Researcher: The target is HypA, a bacterial hydrogenase maturation factor, and the binder is an antibody Fv.

Target sequence: MHESSIARQLLSAALDRAAAEGATRVVSVRGWVAEAEALSPESLSLHFAAHARGTPAEGARLDLRLHRVEARCLSCGATYAPDHHVVLCPRCGGDQATLLGRLGLGLDAMEVE

Starting binder: VH: QVQLQESGPGLVKPSETLSLTCTVSGFSVGKHAWHWVRQAPGKGLEWLGVIDGNGKPDYNTPFTSRLTISVDTSKNQFSLKLSSVTAADTAVYYCARISGGVFSHWGQGTLVTVSS VL: EIVLTQSPDFQSVTPKEKVTITCRASQSVRDSLHWYQQKPDQSPKLLIKHATTLHSGIPSRFSGSGSGTDFTLTINSLEAEDAATYYCQQNLYLPLTFGQGTKLEIK

Computed backbone of the complex, before any changes:
Amino acid sequence: MHESSIARQLLSAALDRAAAEGATRVVSVRGWVAEAEALSPESLSLHFAAHARGTPAEGARLDLRLHRVEARCLSCGATYAPDHHVVLCPRCGGDQATLLGRLGLGLDAMEVE
Amino acid sequence: QVQLQESGPGLVKPSETLSLTCTVSGFSVGKHAWHWVRQAPGKGLEWLGVIDGNGKPDYNTPFTSRLTISVDTSKNQFSLKLSSVTAADTAVYYCARISGGVFSHWGQGTLVTVSS
Amino acid sequence: EIVLTQSPDFQSVTPKEKVTITCRASQSVRDSLHWYQQKPDQSPKLLIKHATTLHSGIPSRFSGSGSGTDFTLTINSLEAEDAATYYCQQNLYLPLTFGQGTKLEIK
């Protein structure tokens, strides 16, 4: 499940940063995710909470900026929101496209104790 | 059955414009994307740019001020012009098409030498 | 811009040996990573598409693996005809980019 994998990566990054700063508890995490498919903020929060059980981040609040990275069709020039695997242009059916932004995730800030 | 063939002068003087044409057969050039790739002798492949199906080009960063890619639907051709050439522009030039997400068709390649 | 770094740059190999070539992308290209073979004075030839899919007509001794940033081309039992230069290439983002190439020679 894609949201589960993203939530685990965000948690791992938060725990690594908390450990590096000597924190004993993570209260909140603010971050960002850019992906070439729709993501559910509700699903991400649920997976983050599940992964955080038994860690210093248990019960931490998660606040994410979500970017849906668009694609540009190289056949007809249309910009569209692609989905996961095979990207077909909804305007012309073309199978050549380029993404118009970087994929990734990261942390903006954390509240720790 | 799609075939691409590069043509143009094999020798260009420094500071002049390198000009090549790719003739497409077995497939319409219109409403599709077309690419130029080059390879300096003994060196790797370098993507130069693309012209999309609407005639909008997108160039690799080092070439944005010198490169023009255009399409001529009446002759079923697309073209490359590279201005202000130096010896560093000596290379085999390929025209190419992407299909199914990969470079599926390549021209034979044409060597262009930049020399006095 | 996506930089693709291949390793090794050059390898001299004995027939029948297993050869492994790696390609590392500077950021994720998902599975939009392809492998090409180029022999002297020829246009590049597609081997592996979408990281792992063997192109039609390519011998089964070739295989590809990886996703995201780390990719591998494997030749399980090298044949003399496999002496060539190998390139990885990504097309998820413009500008399209190639690895610097890996030259294989026969001992």

Where do they meet?

Modeller: Mainly along HypA's loops and strands, around Arg72 to Cys76, His84, and Asp95 to Leu103. Binder residues carry HC or LC for heavy or light chain, and unprefixed residues are HypA's. Numbering is sequential along each chain. All structures and binding effects here come from computation, not measurement.

Researcher: Does HC Gly101 to Gln reduce affinity?

Modeller: No, predicted affinity increases. The glycine only grazes Asp95, whereas the glutamine forms a backbone-to-backbone hydrogen bond with it, rests against Gln96 and bonds to Ala97's backbone. These gains apparently outweigh the lost bond between HC Ile98 and Gln96. This variant becomes the baseline, the design that further mutations build on.

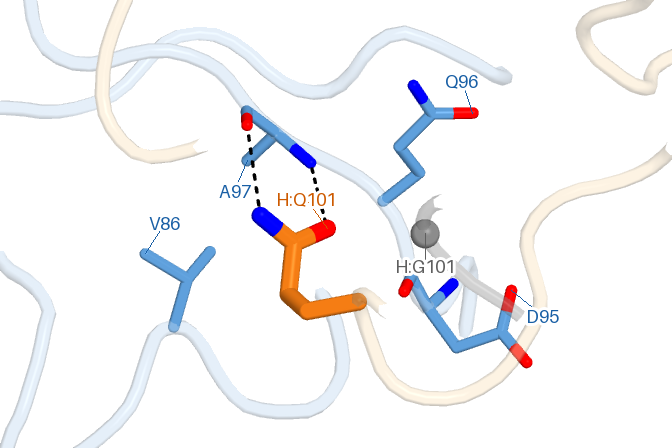
HC Gly101 to Gln, with the old residue gray, the new one orange, and HypA's Asp95, Gln96 and Ala97 blue. Each close-up shows one of several predicted models, with close polar atoms joined by dashes; only those that persist from model to model count as bonds in the text.

Researcher: After HC Lys31 to Ser, how does binding compare with the baseline?

Modeller: It is predicted to be comparable. Both residues merely brush Ser75, so the lysine's charge and length seem to contribute little. The baseline stays.

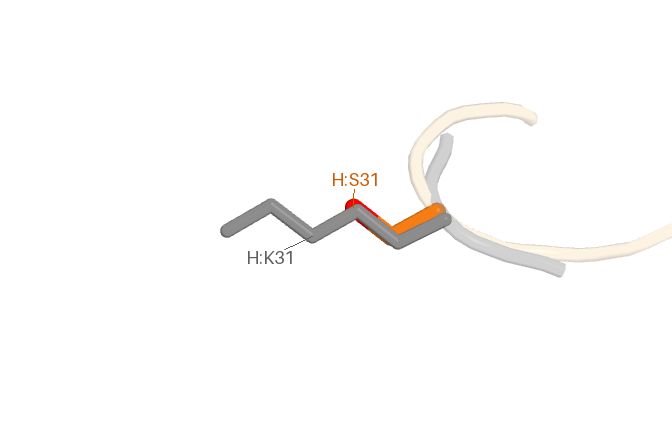
HC Lys31 to Ser, with no HypA residue near enough to draw.

Researcher: Do LC Arg30 to Pro and LC Leu92 to Ile loosen the binder's hold?

Modeller: No, the modelled hold becomes firmer, and both are carried forward. Proline gives up salt bridges to Glu35 and Glu37 and contact with His84, lying against His85 and Leu103. Isoleucine keeps the Leu99 contacts, reaches Val87 and adds a backbone bond to Thr98. Its branching may fit this hydrophobic patch better, but neither mutation can be credited alone.

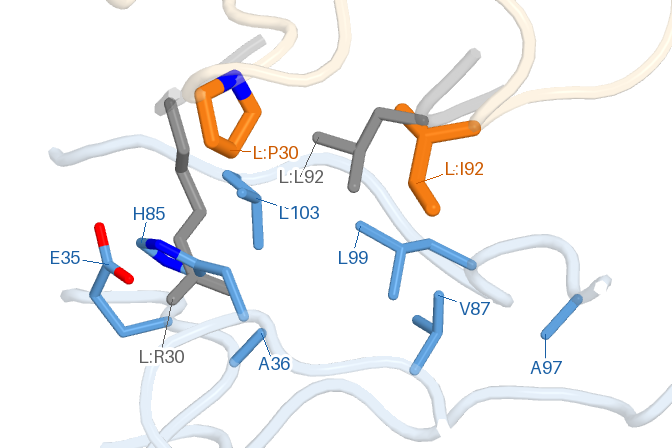
LC Arg30 to Pro and LC Leu92 to Ile, near Glu35, His85, Val87 and Leu99.

Researcher: Is LC Tyr93 to Lys bad news for binding?

Modeller: Yes, predicted binding suffers. Tyrosine lies against HypA's Leu99 and Gly101 and hydrogen-bonds to the backbone at Gly101 and Leu103. Lysine hardly engages that stretch, and HC Gln101 also loses its contacts. A flexible, charged chain seems a poor substitute for the ring.

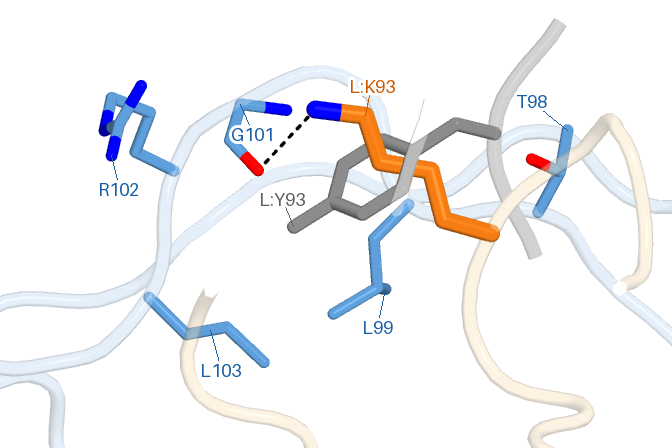
LC Tyr93 to Lys, beside HypA's Leu99, Gly101 and Leu103.

Researcher: Does LC Ile92 to Phe lower affinity?

Modeller: Yes, computed affinity falls sharply. Phenylalanine keeps the Leu99 contacts and reaches Leu103, but loses Val87 and the backbone bond to Thr98. The ring may be too bulky to sit where isoleucine does.

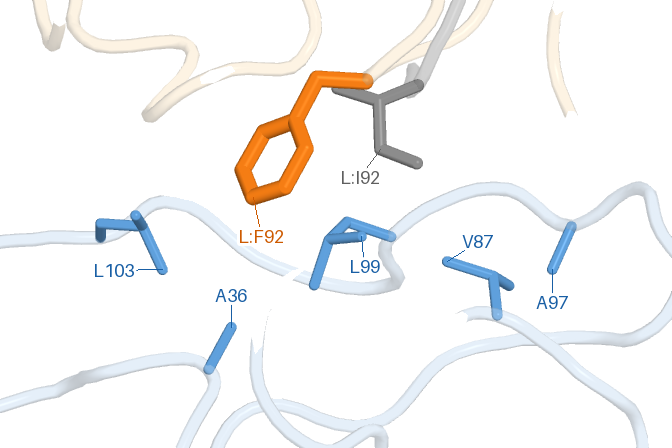
LC Ile92 to Phe, among Val87, Leu99 and Leu103.

Researcher: With LC Ser28 to Val, LC Pro30 to Arg and LC Ser32 to Tyr, how does the variant compare?

Modeller: It is predicted to bind better and becomes the baseline. Neither serine has a steady contact, while valine meets Leu103 and tyrosine covers Val87, which LC Ile92 releases. The restored arginine pairs with Glu35 and bonds to His84's backbone, and LC Gln27 gains a bond to Arg102. Hydrophobic coverage and charge pairing may both help, though their shares are unresolved.

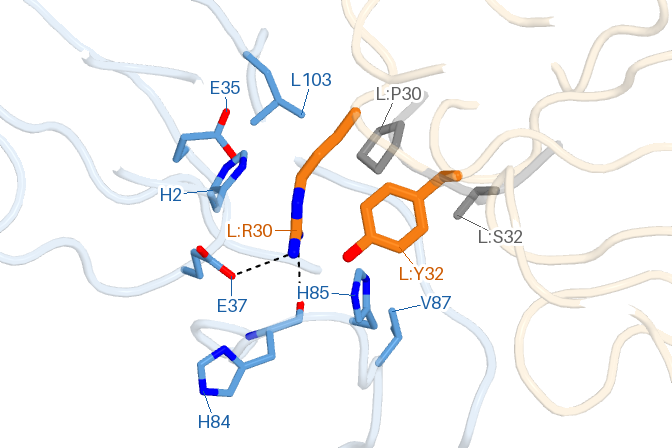
LC Pro30 to Arg and LC Ser32 to Tyr, near Glu35, His84, Val87 and Leu103.

Researcher: Do HC Val50 to Tyr and LC Leu94 to His weaken the hold?

Modeller: Yes, the modelled hold is much weaker. Tyrosine reaches Leu74, where valine has no steady contact, and histidine stays against Thr98 but loses the backbone bond. The binder shifts, breaking contacts from HC His35 and HC Ile98 to Gln96, and from HC Gln101 to Asp95. That displacement probably costs more than the new packing returns.

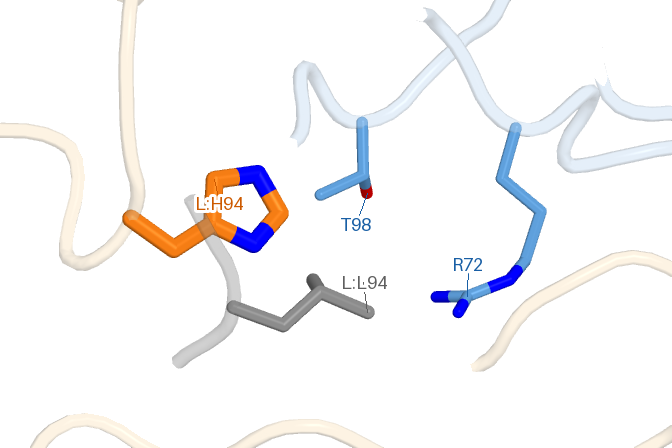
LC Leu94 to His, with Arg72 and Thr98.

Researcher: Does HC Asp58 to Trp hurt binding?

Modeller: Yes, predicted binding drops. Both residues only skim Arg72, so the contacts don't explain it. Aspartate forms a salt bridge with Arg72 in the starting design, so its charge may still help at a distance.

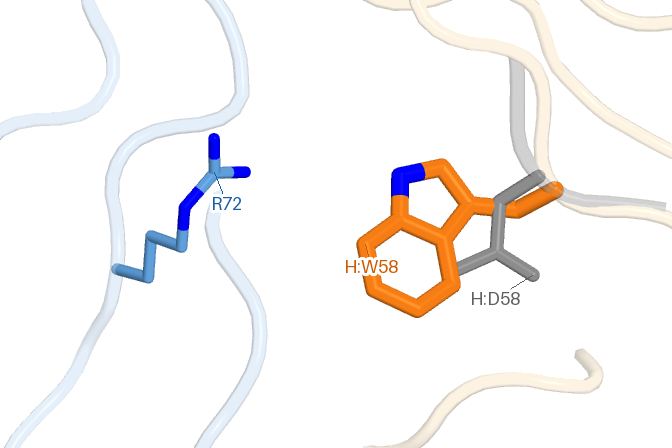
HC Asp58 to Trp, beside Arg72.

Researcher: Following LC Asp31 to Asn and LC Tyr93 to Gly, where does binding stand?

Modeller: Below the baseline, by prediction. Asparagine loses only a marginal touch on His85. Glycine gives up the tyrosine's packing and hydrogen bonds, and LC Ile92 loses its bond to Thr98. The missing ring is the likelier cause, though this variant doesn't isolate it.

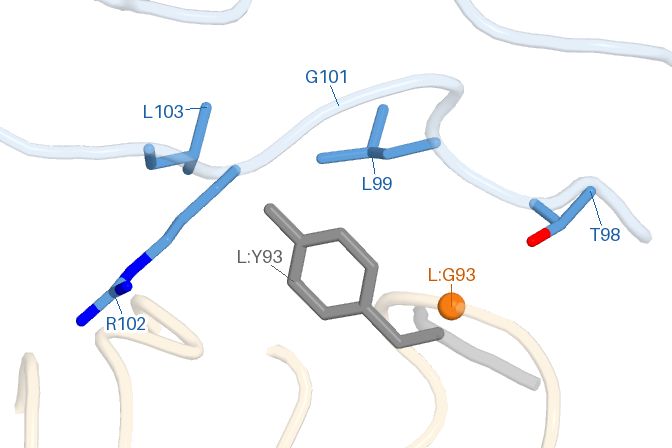
LC Tyr93 to Gly, near HypA's Thr98, Leu99 and Gly101.

Researcher: Do HC Asn54 to Asp, HC Gly100 to Asn and LC Tyr32 to Ser reduce the hold?

Modeller: Yes, the predicted hold is greatly reduced. In the baseline, these positions respectively bond to Cys76's backbone, bond to Asp95 and cover Val87. The variant cannot be placed reliably on HypA, so the loss can't be traced to a particular contact.

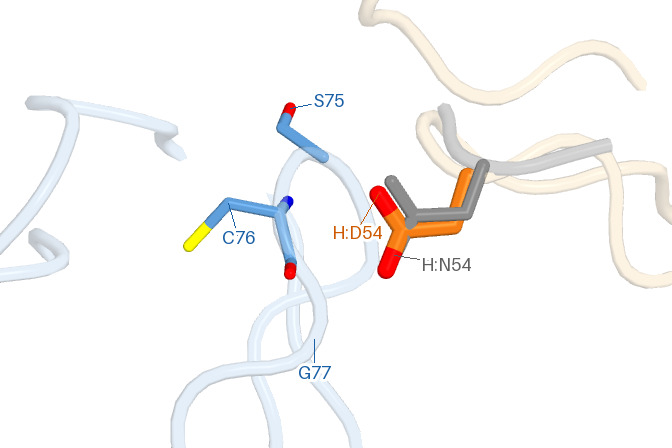
HC Asn54 to Asp, overlaid on the baseline's pose near Ser75, Cys76 and Gly77.

Researcher: Are LC Tyr93 to Phe and LC Leu94 to Ile bad for binding?

Modeller: No, the prediction is neutral. Phenylalanine lacks the tyrosine's hydrogen bonds but rests on Leu99 and Leu103, while isoleucine stays against Thr98 without the backbone bond. Retained hydrophobic packing may suffice, even as contacts with Arg102 and Val87 lapse elsewhere. Neither mutation is kept.

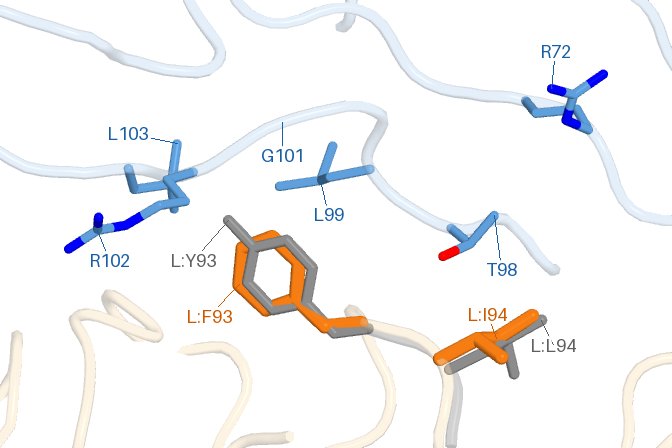
LC Tyr93 to Phe and LC Leu94 to Ile, with Thr98, Leu99 and Leu103.

Researcher: Do HC Asn54 to Gln, HC Gly100 to Ala and LC Tyr32 to Phe reduce affinity?

Modeller: No, computed affinity seems steady, and the baseline stays. These conservative mutations preserve the bonds to Cys76 and Asp95 and the ring against Val87. Extra packing against Cys76 and His85 brings no evident gain.

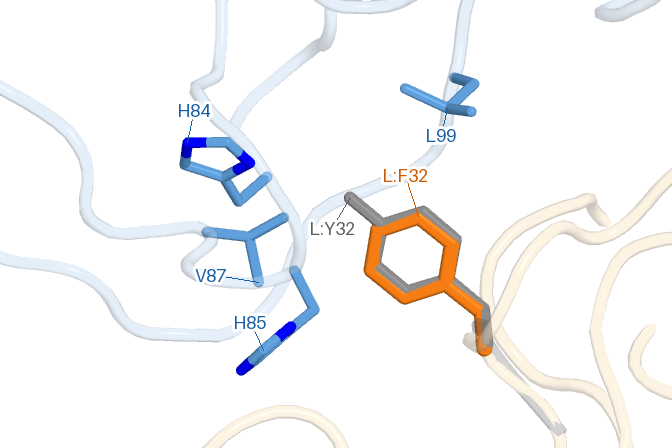
LC Tyr32 to Phe, near His85 and Val87.

Researcher: How does LC Ile92 to Arg compare with the baseline?

Modeller: It is predicted to bind far worse, with no dependable arrangement on HypA. Isoleucine sits against Leu99, with backbone bonds to it and Thr98. A long, charged side chain probably fits badly in that hydrophobic setting.

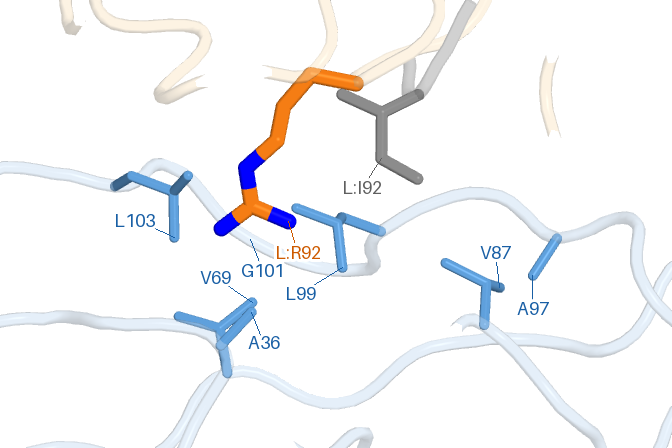
LC Ile92 to Arg, overlaid on the baseline's pose among Val87, Leu99 and Leu103.

Researcher: Does combining HC Gln101 to Glu with LC Ile92 to Arg loosen the hold?

Modeller: Yes, the modelled hold weakens greatly. The original residues grip the stretch from Asp95 to Leu99, while the variant's placement is uncertain. The arginine alone already causes a large drop, so glutamate's own effect is unknown.

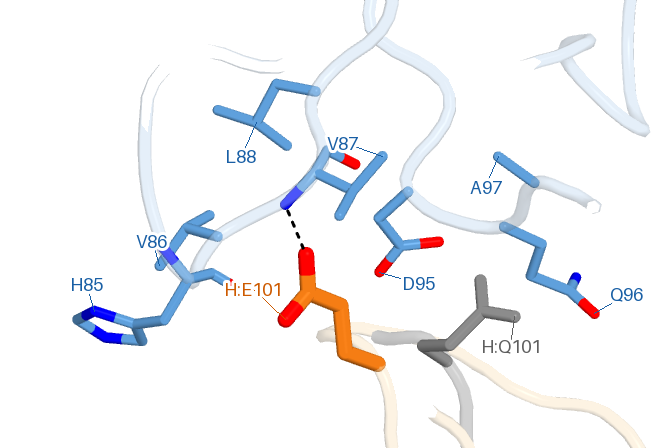
HC Gln101 to Glu, near Asp95, Gln96 and Ala97.

Researcher: Is LC Tyr93 to Phe alone bad news?

Modeller: No, predicted binding is about level, and the baseline is unchanged. The bonds to HypA's Gly101 and Leu103 disappear, and LC Tyr32 leaves Val87, but the new ring meets Leu99 and Leu103. Alongside the lysine and glycine variants, this suggests that the ring matters more than its hydroxyl.

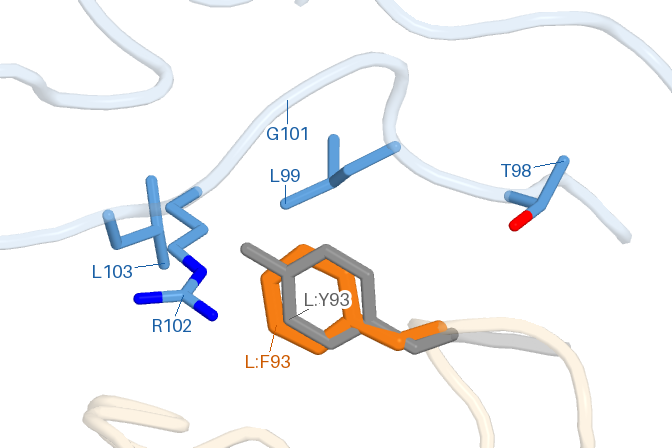
LC Tyr93 to Phe, beside HypA's Leu99, Gly101 and Leu103.

Researcher: Does HC Gln101 to Gly decrease affinity?

Modeller: Yes, predicted affinity decreases. Glycine loses the bonds to Asp95 and Ala97 and the packing against Gln96. This reversal supports the glutamine's contribution even with the altered light chain.

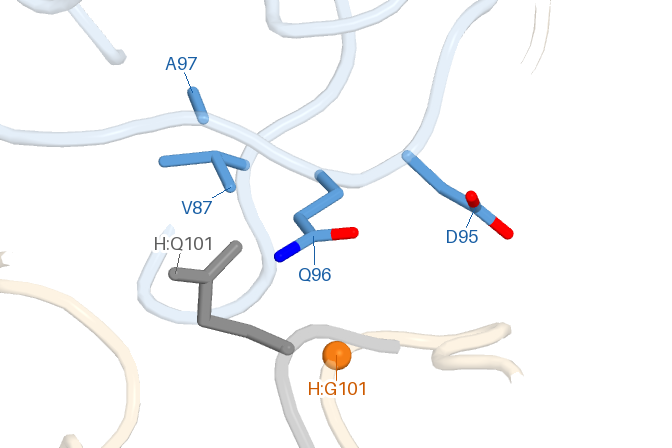
HC Gln101 to Gly, with Asp95, Gln96 and Ala97.

Researcher: After HC Gln101 to Phe, LC Arg30 to Tyr and LC Asp31 to Ser, how does binding compare?

Modeller: It is computed to be worse. Phenylalanine adds contact with Val86, Val87 and Leu88 but loses the Ala97 bond. Tyrosine trades the Glu35 salt bridge and His84 bond for hydrogen bonds to Glu35 and Ala36, while serine, like aspartate, only grazes His85. The added packing apparently cannot repay the lost polar interactions, though no single mutation can be blamed.

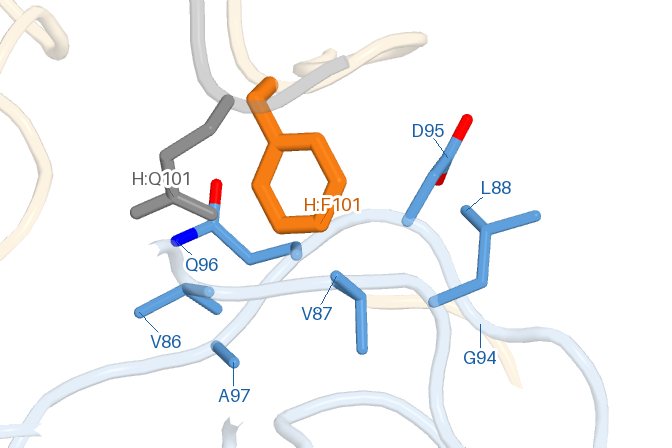
HC Gln101 to Phe, among Val86, Val87, Leu88, Asp95 and Gln96.

Researcher: Do HC Gln101 to Val and LC Tyr32 to Val harm binding?

Modeller: Yes, predicted binding suffers badly, and no trustworthy pose emerges. Valine lacks glutamine's amide for bonding to Ala97 and may be too short to replace the ring on Val87, but both explanations are inferences.

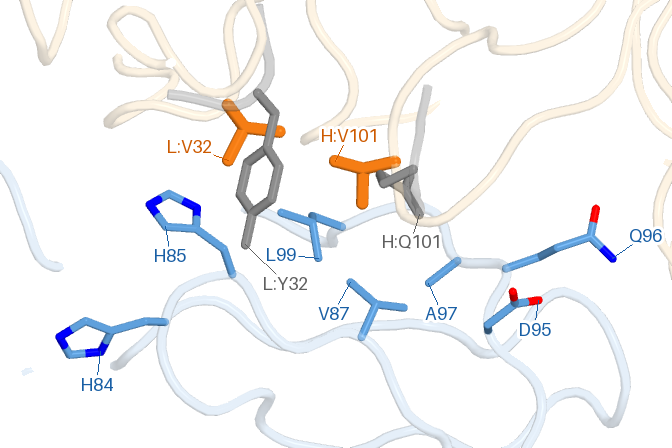
HC Gln101 to Val and LC Tyr32 to Val, near Val87, Asp95 and Ala97.

Researcher: Which design comes out best overall?

Modeller: The one carrying HC Gly101 to Gln, LC Ser28 to Val, LC Ser32 to Tyr and LC Leu92 to Ile, with LC Arg30 restored. It is predicted to bind far better than the start, with moderate confidence in its interface.

Final binder: VH: QVQLQESGPGLVKPSETLSLTCTVSGFSVGKHAWHWVRQAPGKGLEWLGVIDGNGKPDYNTPFTSRLTISVDTSKNQFSLKLSSVTAADTAVYYCARISGQVFSHWGQGTLVTVSS VL: EIVLTQSPDFQSVTPKEKVTITCRASQVVRDYLHWYQQKPDQSPKLLIKHATTLHSGIPSRFSGSGSGTDFTLTINSLEAEDAATYYCQQNIYLPLTFGQGTKLEIK

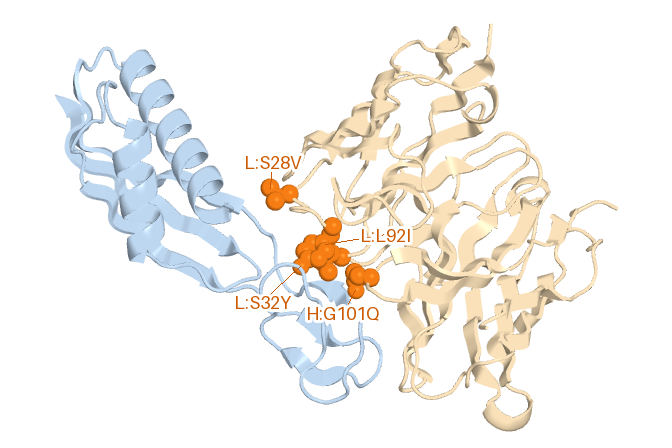
The final complex, with HypA pale blue, the binder pale orange and side chains that differ from the start as orange spheres.

Researcher: What does HypA want from a binder?

Modeller: The predictions favor backbone hydrogen bonding along Asp95 to Leu99, with hydrophobic cover over Val87, Leu99 and Leu103. The clearest preferences are glutamine at HC position 101, a branched aliphatic residue such as isoleucine at LC 92, and an aromatic ring at LC 93. Evidence from combined mutations also supports valine at LC 28, a ring at LC 32 and arginine at LC 30, facing Glu35.

They favor keeping HC Asp58 near Arg72, and tolerate either amide at HC 54, a small residue at HC 100, and leucine or isoleucine at LC 94. They argue against phenylalanine or arginine at LC 92, removing the ring at LC 93, and pairing HC Tyr50 with LC His94, which shifts the binder and disrupts its contacts with Asp95 and Gln96.